# Designing a minibinder against a Sphingomonadaceae polysaccharide export protein

The target is a polysaccharide export protein from Sphingomonadaceae.

Target sequence: MLQASFKQRARTGFVGAMAVTLMATSGCAGNSLTKGGLGGPTVTLVDTGELPGPNGEVGAAQGYEYRIGPYDKLIIDVMGIEQLSDRRVTADGAANISLPVAGVVNLNNLTIGEATDRVTQQLRAGHMRSPRVAVNLEETVSRYVTIDGEVQQSGNYPVVGGMTLMRGVAAAKGATEFAKLREVVIHRNVRGRQMIALYDLAAIRRGAYADPILYPNDIVVVGESPGRRMFQQFISVAPLLVSPLVAVLDNR

Starting binder: SLPEGYLDISEEDYDENPDLDVDAVVRLFRARMLEARRDGQPVIARIFEAFYEQAKRVQARRRAAQ

Modelled complex:
Amino acid sequence: MLQASFKQRARTGFVGAMAVTLMATSGCAGNSLTKGGLGGPTVTLVDTGELPGPNGEVGAAQGYEYRIGPYDKLIIDVMGIEQLSDRRVTADGAANISLPVAGVVNLNNLTIGEATDRVTQQLRAGHMRSPRVAVNLEETVSRYVTIDGEVQQSGNYPVVGGMTLMRGVAAAKGATEFAKLREVVIHRNVRGRQMIALYDLAAIRRGAYADPILYPNDIVVVGESPGRRMFQQFISVAPLLVSPLVAVLDNR
Amino acid sequence: SLPEGYLDISEEDYDENPDLDVDAVVRLFRARMLEARRDGQPVIARIFEAFYEQAKRVQARRRAAQ
């Protein structure tokens, strides 16, 4: 009946959901189609209380480490070589930089440490014997979250040293007096998957729930109007995504 | 320790449901995106646009396979 057709197994995905079921034996629980069922049963991970990171990072292994992107401004130093030190460079649209001797170096999606290694390798390929390189981020241009809704200063905020939902709202100068703190939405693209989740910021502030990590390109909407209603509008699409499905209402 | 709920949609989810009326899904997300724009909610409209563009890619893929 409902469970059989719907969900738990959208059936084909159910072979794929066998993999999700196996993932559920890794300590997760789930719900209906509308609450994570599209990517797996309700066992998923609701369950762990966290959205995955954009590359599928989960659990305590998540951690934000800055990765260089297009138009970032960097400072490159090669110790002991004045002509290659204090070089202020701006990455191009493909996150390439151009340096004397090293030539064009692609830094896209590299950490600062990885970028340091890549520049070092390119300098060695240019016959520099023992380059000692430091790469520093002067300014991020590529890595922002959007904080919107009932906050004092809606806008885009840089994600450099780790950003959480509470820190993001604080960067926007806090929620307004009209904010519905139980209606905070986070939208994230996770490996091409569109994920949207509803949070209770008041509960997070009290320490009842973990403060979720934010990643670049996340969109946070703090509700006075329709965080929950917007979320319900997304849930209303779920019946269209699986064949003969009754919408799962938490109707008790 | 949860969000109160979430929705997770991938292109594979569409592909695993061949009977899904993707044209209807595209129309729904487009309508919601345009409604958010009309209501002065451009950030919300961007969220609906992301889902709309995902659905459009699936729609195009299904039409090309015919």

All structures and effects here come from computational prediction rather than measurement, so real binding may differ.

## Helix 3 and the binder's strand

Trial 1 is Q54M in the binder's third helix. Q54 hydrogen bonds to the backbone of target G192 and rests against target Q194. When Q54M enters the starting design, predicted binding declines sharply. No reliable pose emerges, possibly because methionine cannot replace the amide's hydrogen bond.

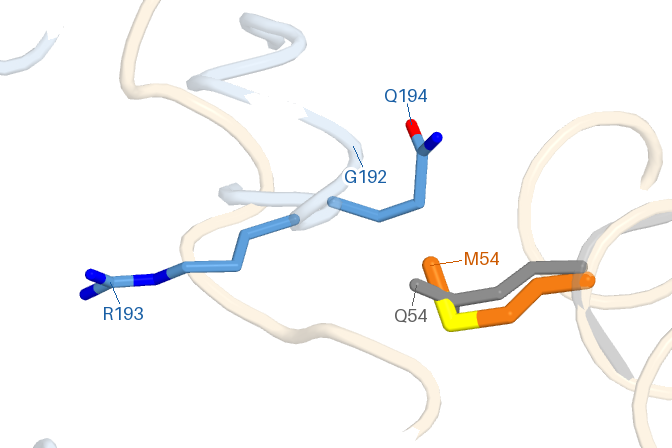
Q54M overlaid on the parent's pose near target G192, R193 and Q194, with the old side chain gray, the new one orange and target residues blue. Dashes in these pictures mark polar contacts in a single prediction; a bond that most other predictions lack is treated as absent in the text.

Trial 2 is D8S, on the binder's strand. D8 forms a salt bridge with target R193 and touches target M195. The mutation is predicted to be very unfavorable in this parent. The model cannot place the binder with confidence. Serine gives up the negative charge, which this particular design may depend on.

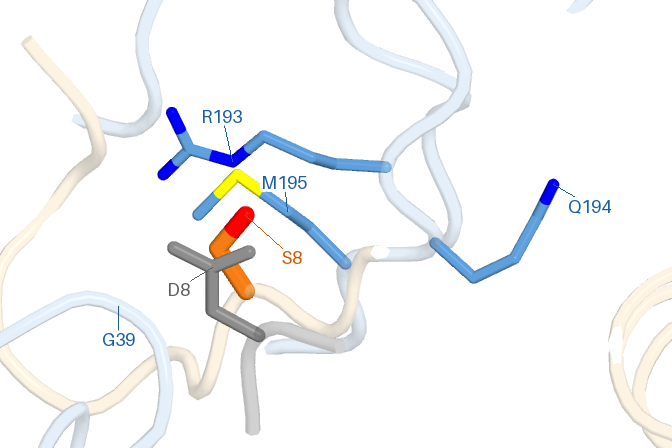
D8S overlaid on the parent's pose near target R193, Q194 and M195.

Trial 3 combines E4S and G5L. E4 leans on target L198, while G5 pairs with that residue through a backbone hydrogen bond. Together they probably improve binding, and this variant becomes the parent. In a shifted pose, S4 hydrogen bonds to the target L198 backbone, and L5 keeps the strand pairing while reaching target M18. Binder L28 and I47 also gain contacts with target L240 and I196, respectively. Leucine adds nonpolar surface and suits a strand better than glycine does, but either mutation could be responsible.

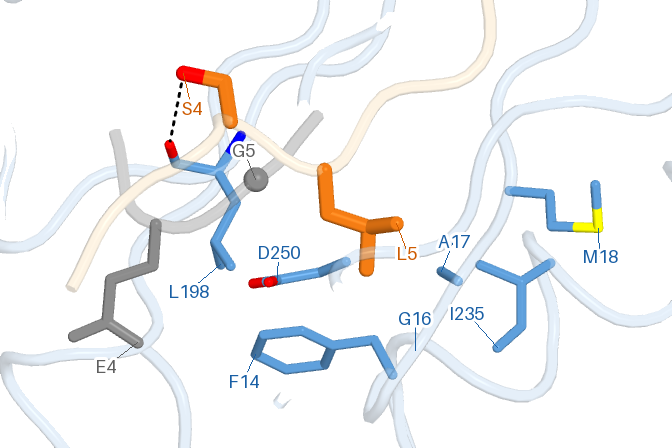
E4S and G5L with target residues including M18 and L198.

Trial 4 is D8W, replacing the aspartate that still pairs with target R193 and touches target M195. The computed verdict on binding is much worse, with no dependable pose. Tryptophan may be too bulky here, and it offers the arginine no oxygen to bond with.

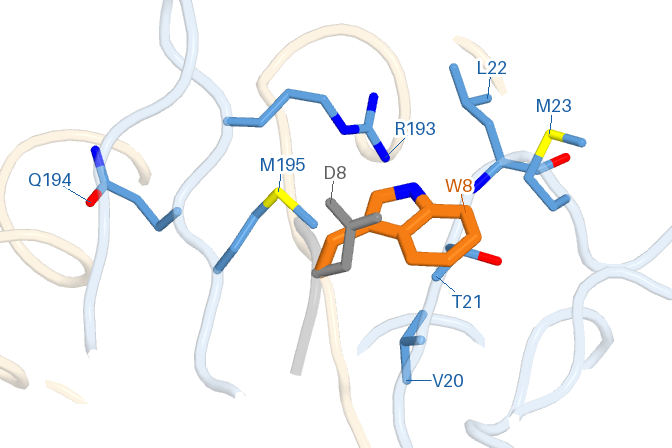
D8W overlaid on the parent's pose near target R193, Q194 and M195.

## Helices 2 and 3

Trial 5 makes F29H and R32N in helix 2. F29 sits against target V237, and R32 hydrogen bonds to target S236. With both introduced, predicted binding holds steady, and the parent is kept. H29 still meets target V237, while N32 only grazes target Q233 and S236. The pose shifts, separating binder L7 from target I196 and binder V25 from target L241. The arginine's hydrogen bond seems dispensable, and histidine's ring may partly stand in for phenylalanine's.

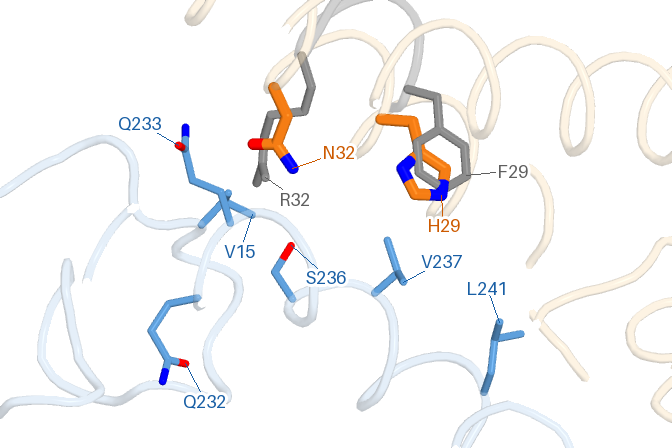
F29H and R32N with target Q233, S236, V237 and L241.

Trial 6 pairs F29H with I44Q. F29 contacts target V237, and I44, in helix 3, nestles against target M230 and F234. This combination is expected to be strongly unfavorable, and it yields no credible pose. Since F29H was tolerated alongside R32N, suspicion falls on putting a polar glutamine against two hydrophobic side chains, although I44Q is not tested alone.

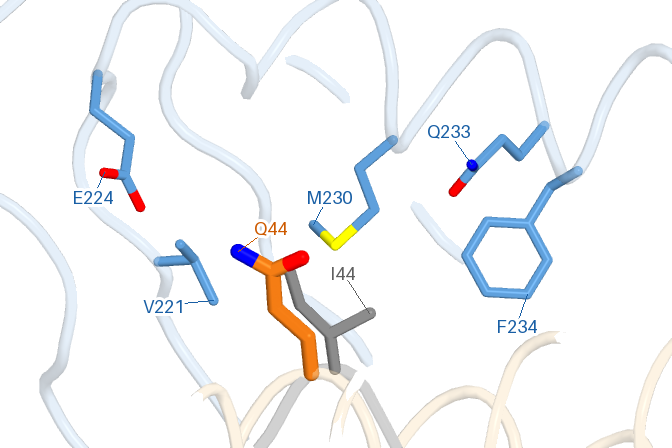
I44Q with target residues including V221, M230 and F234.

Trial 7 brings S10R and F51I. S10, in a loop, touches and hydrogen bonds to target R193, while F51 covers target H187, Q194 and I196. The pair probably impairs binding severely. In the shifted pose, R10 touches target R193 without the hydrogen bond, and binder D13 loses its salt bridge to that arginine. I51 reaches only target Q194. Charge repulsion and the loss of a broad ring could both contribute, and a new contact between binder Y6 and target L51 apparently does not compensate.

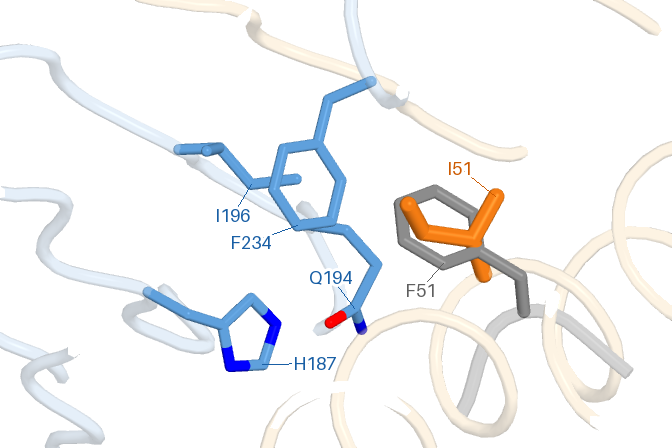
F51I with target H187, Q194, I196 and F234.

Trial 8 combines E12L and F51L. E12, in helix 1, has no lasting target contact, whereas F51 spans target H187, Q194 and I196. Modelled binding comes out far worse, and the binder finds no settled position. Both aliphatic replacements of F51 now accompany a large drop, suggesting that the ring matters, but each comes with a second mutation.

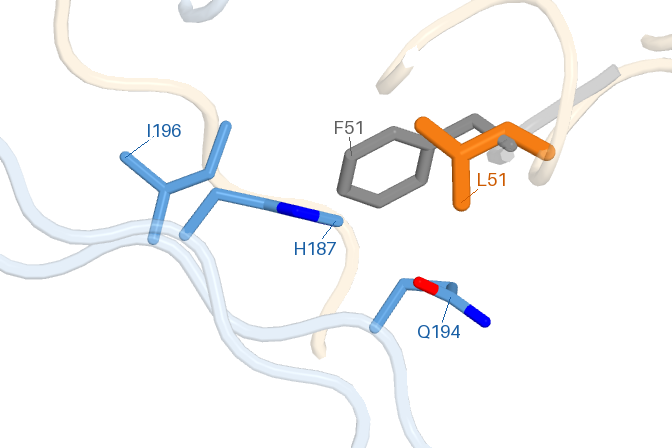
F51L overlaid on the parent's pose near target H187, Q194 and I196.

## Loops and the binder's N-terminal region

Trial 9 is Q41F, in the loop before helix 3, where Q41 only brushes target Q233. When it is introduced, predicted binding stays about level, so the parent stands. The pose moves, and F41 merely skims target E224 and M230. The ring probably buries too little surface at this rim to matter.

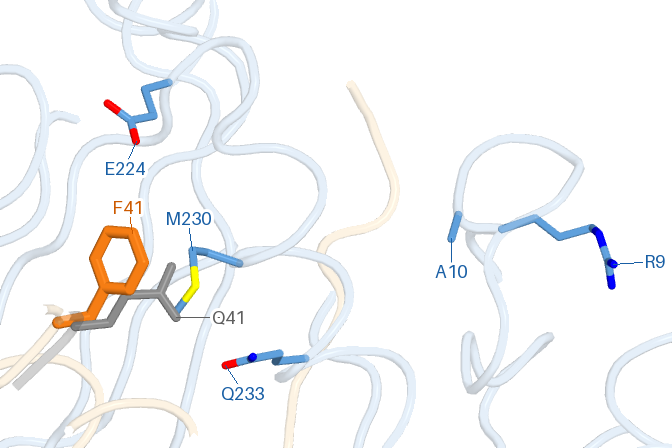
Q41F with target residues including E224, M230 and Q233.

Trial 10 makes L2K and R46K. L2 lies against target D200 and Y209, while R46, in helix 3, hydrogen bonds to target T146 and touches target I219. The pair is predicted to be neutral and is not kept. K2 makes only glancing contacts, and K46 retains target I219 but loses the hydrogen bond. As the pose shifts, binder Q41 gains a hydrogen bond to target Q233, and binder I44 leaves target M230. Neither original side chain looks essential, though gains and losses may be cancelling.

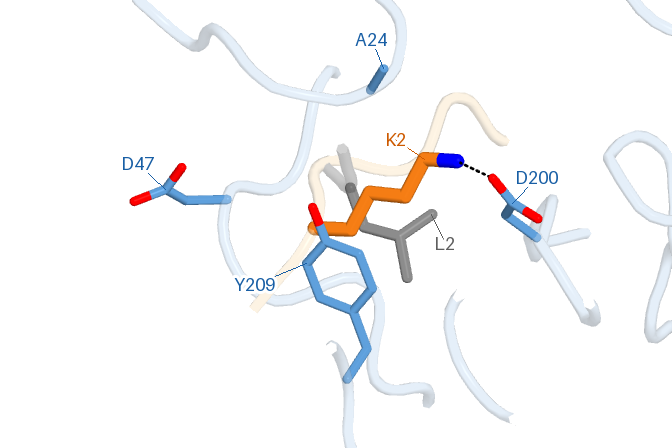
L2K near target D47, D200 and Y209, with the old binder laid onto the new pose.

Trial 11 combines I9W and F48L. I9 pairs backbone to backbone with target Q194, and F48, in helix 3, contacts target Q233 and F234. These mutations probably weaken binding greatly, and no trustworthy pose remains. Tryptophan might crowd the end of the strand, or leucine might cover target F234 poorly; the two effects cannot be separated.

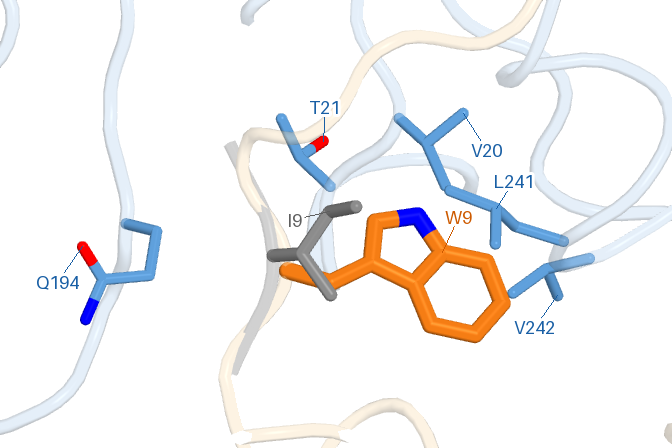
I9W overlaid on the parent's pose near target Q194, L241 and V242.

Trial 12 returns to D8S, now in the parent carrying E4S and G5L. D8 again has its salt bridge to target R193 and its contact with target M195. This time the computed verdict is improved binding, and the variant becomes the parent. With the pose adjusted, S8 hydrogen bonds to target R193 and still touches target M195. The charge is therefore not a fixed requirement. Perhaps the remodelled strand is secure enough for a small hydroxyl to serve, although the contacts do not explain why serine beats aspartate.

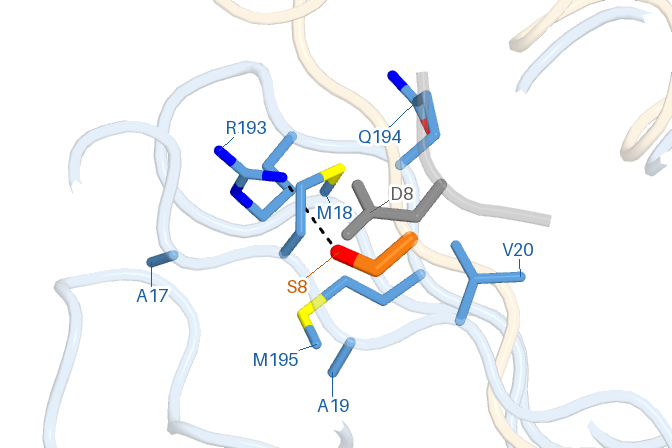
D8S with target residues including R193, Q194 and M195.

Trial 13 is D13V, in helix 1, where D13 forms a salt bridge with target R193. When it enters the parent, predicted binding falls steeply. V13 touches target P41 instead, and binder S10 loses its hydrogen bond to target R193. Binder I9 and V25 also lose contact with target L241 and L240, despite some new packing around target M230, Q233 and F234. With D8 already gone, D13 may supply the charge that holds the arginine in place.

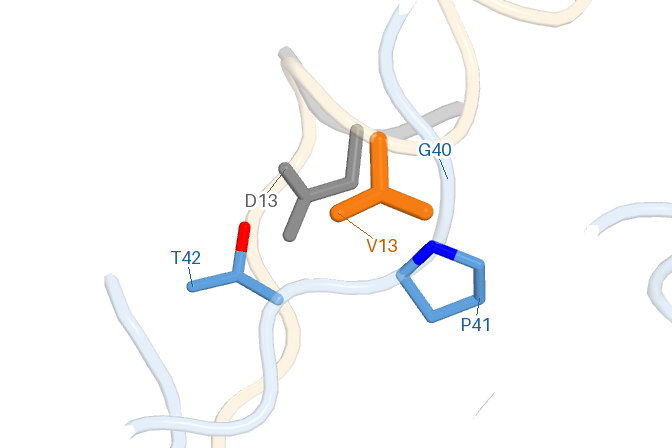
D13V near target G40, P41 and T42, with the old binder laid onto the new pose.

## Contacts around target L240 and L241

Trial 14 makes V25A and L28R in helix 2. V25 touches target L240 and L241, and L28 touches target V237 and L240. The pair is expected to be highly unfavorable. A25 keeps no consistent contact, R28 lies against the same nonpolar residues as the leucine did, and the shifted pose separates binder I47 from target I196. Shrinking one side chain and charging the other could each spoil this hydrophobic patch.

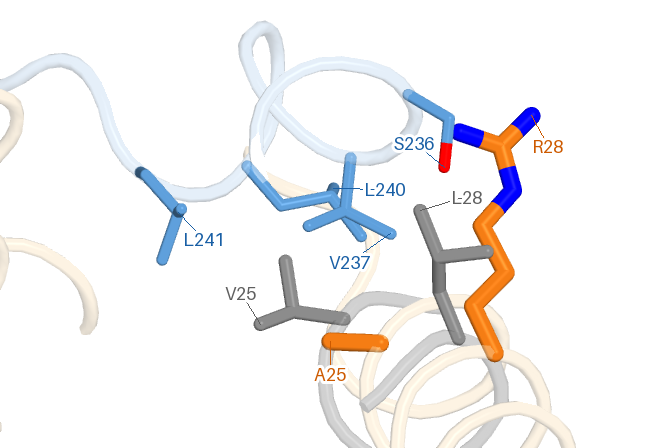
V25A and L28R with target S236, V237, L240 and L241.

Trial 15 is I9N. In this parent, I9 pairs with the target Q194 backbone and rests its side chain on target L241. The mutation probably damages binding badly, leaving no convincing pose. Asparagine is a poorer strand former and a poor partner for leucine. Along with the I9W variant, this suggests a preference for a medium-sized, branched hydrophobic residue.

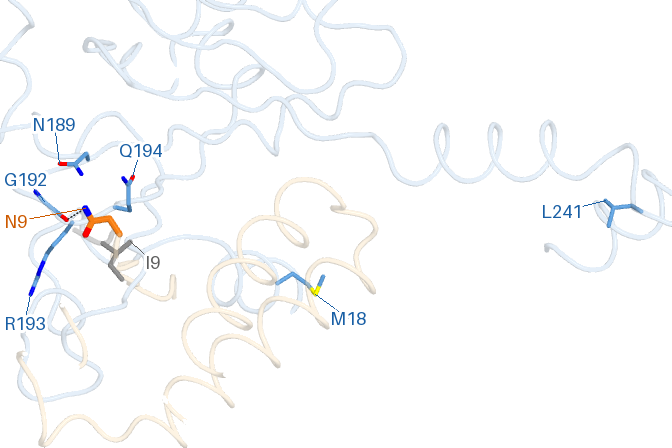
I9N with target residues including R193, Q194 and L241.

## What the target wants from a binder

The best design is the one from trial 12, carrying E4S, G5L and D8S. It has a confidently modelled interface and is predicted to bind far better than the starting design.

Final binder: SLPSLYLSISEEDYDENPDLDVDAVVRLFRARMLEARRDGQPVIARIFEAFYEQAKRVQARRRAAQ

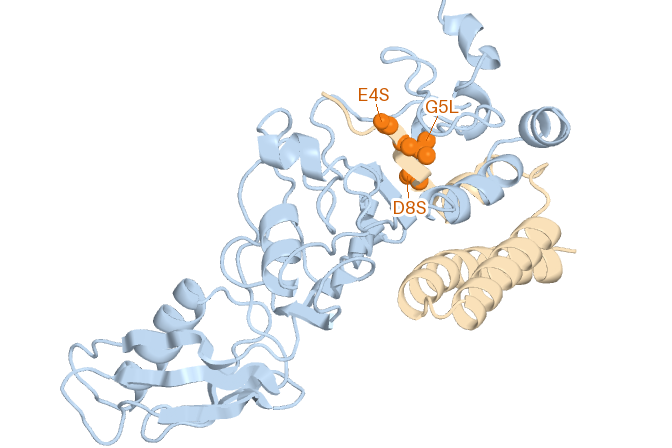
The final complex, with the target pale blue, the binder pale orange and side chains that differ from the start as orange spheres.

The predictions favor a binder strand whose L5, L7 and I9 pair with the backbones of target L198, I196 and Q194. In the final complex, L5 also contacts target F231, and I9 contacts target L241. Around target R193, they favor oxygen-bearing side chains: serines at binder positions 8 and 10 and an aspartate at 13. Serine at 8 helps only with E4S and G5L present, so a mutation is worth retesting after nearby positions change.

On the helices, the predictions favor hydrophobic binder residues at 25 and 28 against target V237, L240 and L241, and at 44 and 48 against target F234. An aromatic ring at 51 also seems preferred, though the evidence for all five positions comes from paired mutations. Binder Q54 appears worth keeping for its hydrogen bond to target G192, while positions 2, 29, 32, 41 and 46 show some tolerance.

The predictions argue against tryptophan at binder position 8, asparagine at 9 and removal of the acid at 13. More tentatively, they discourage a positive charge beside target R193 and polar or undersized residues at the main hydrophobic contacts.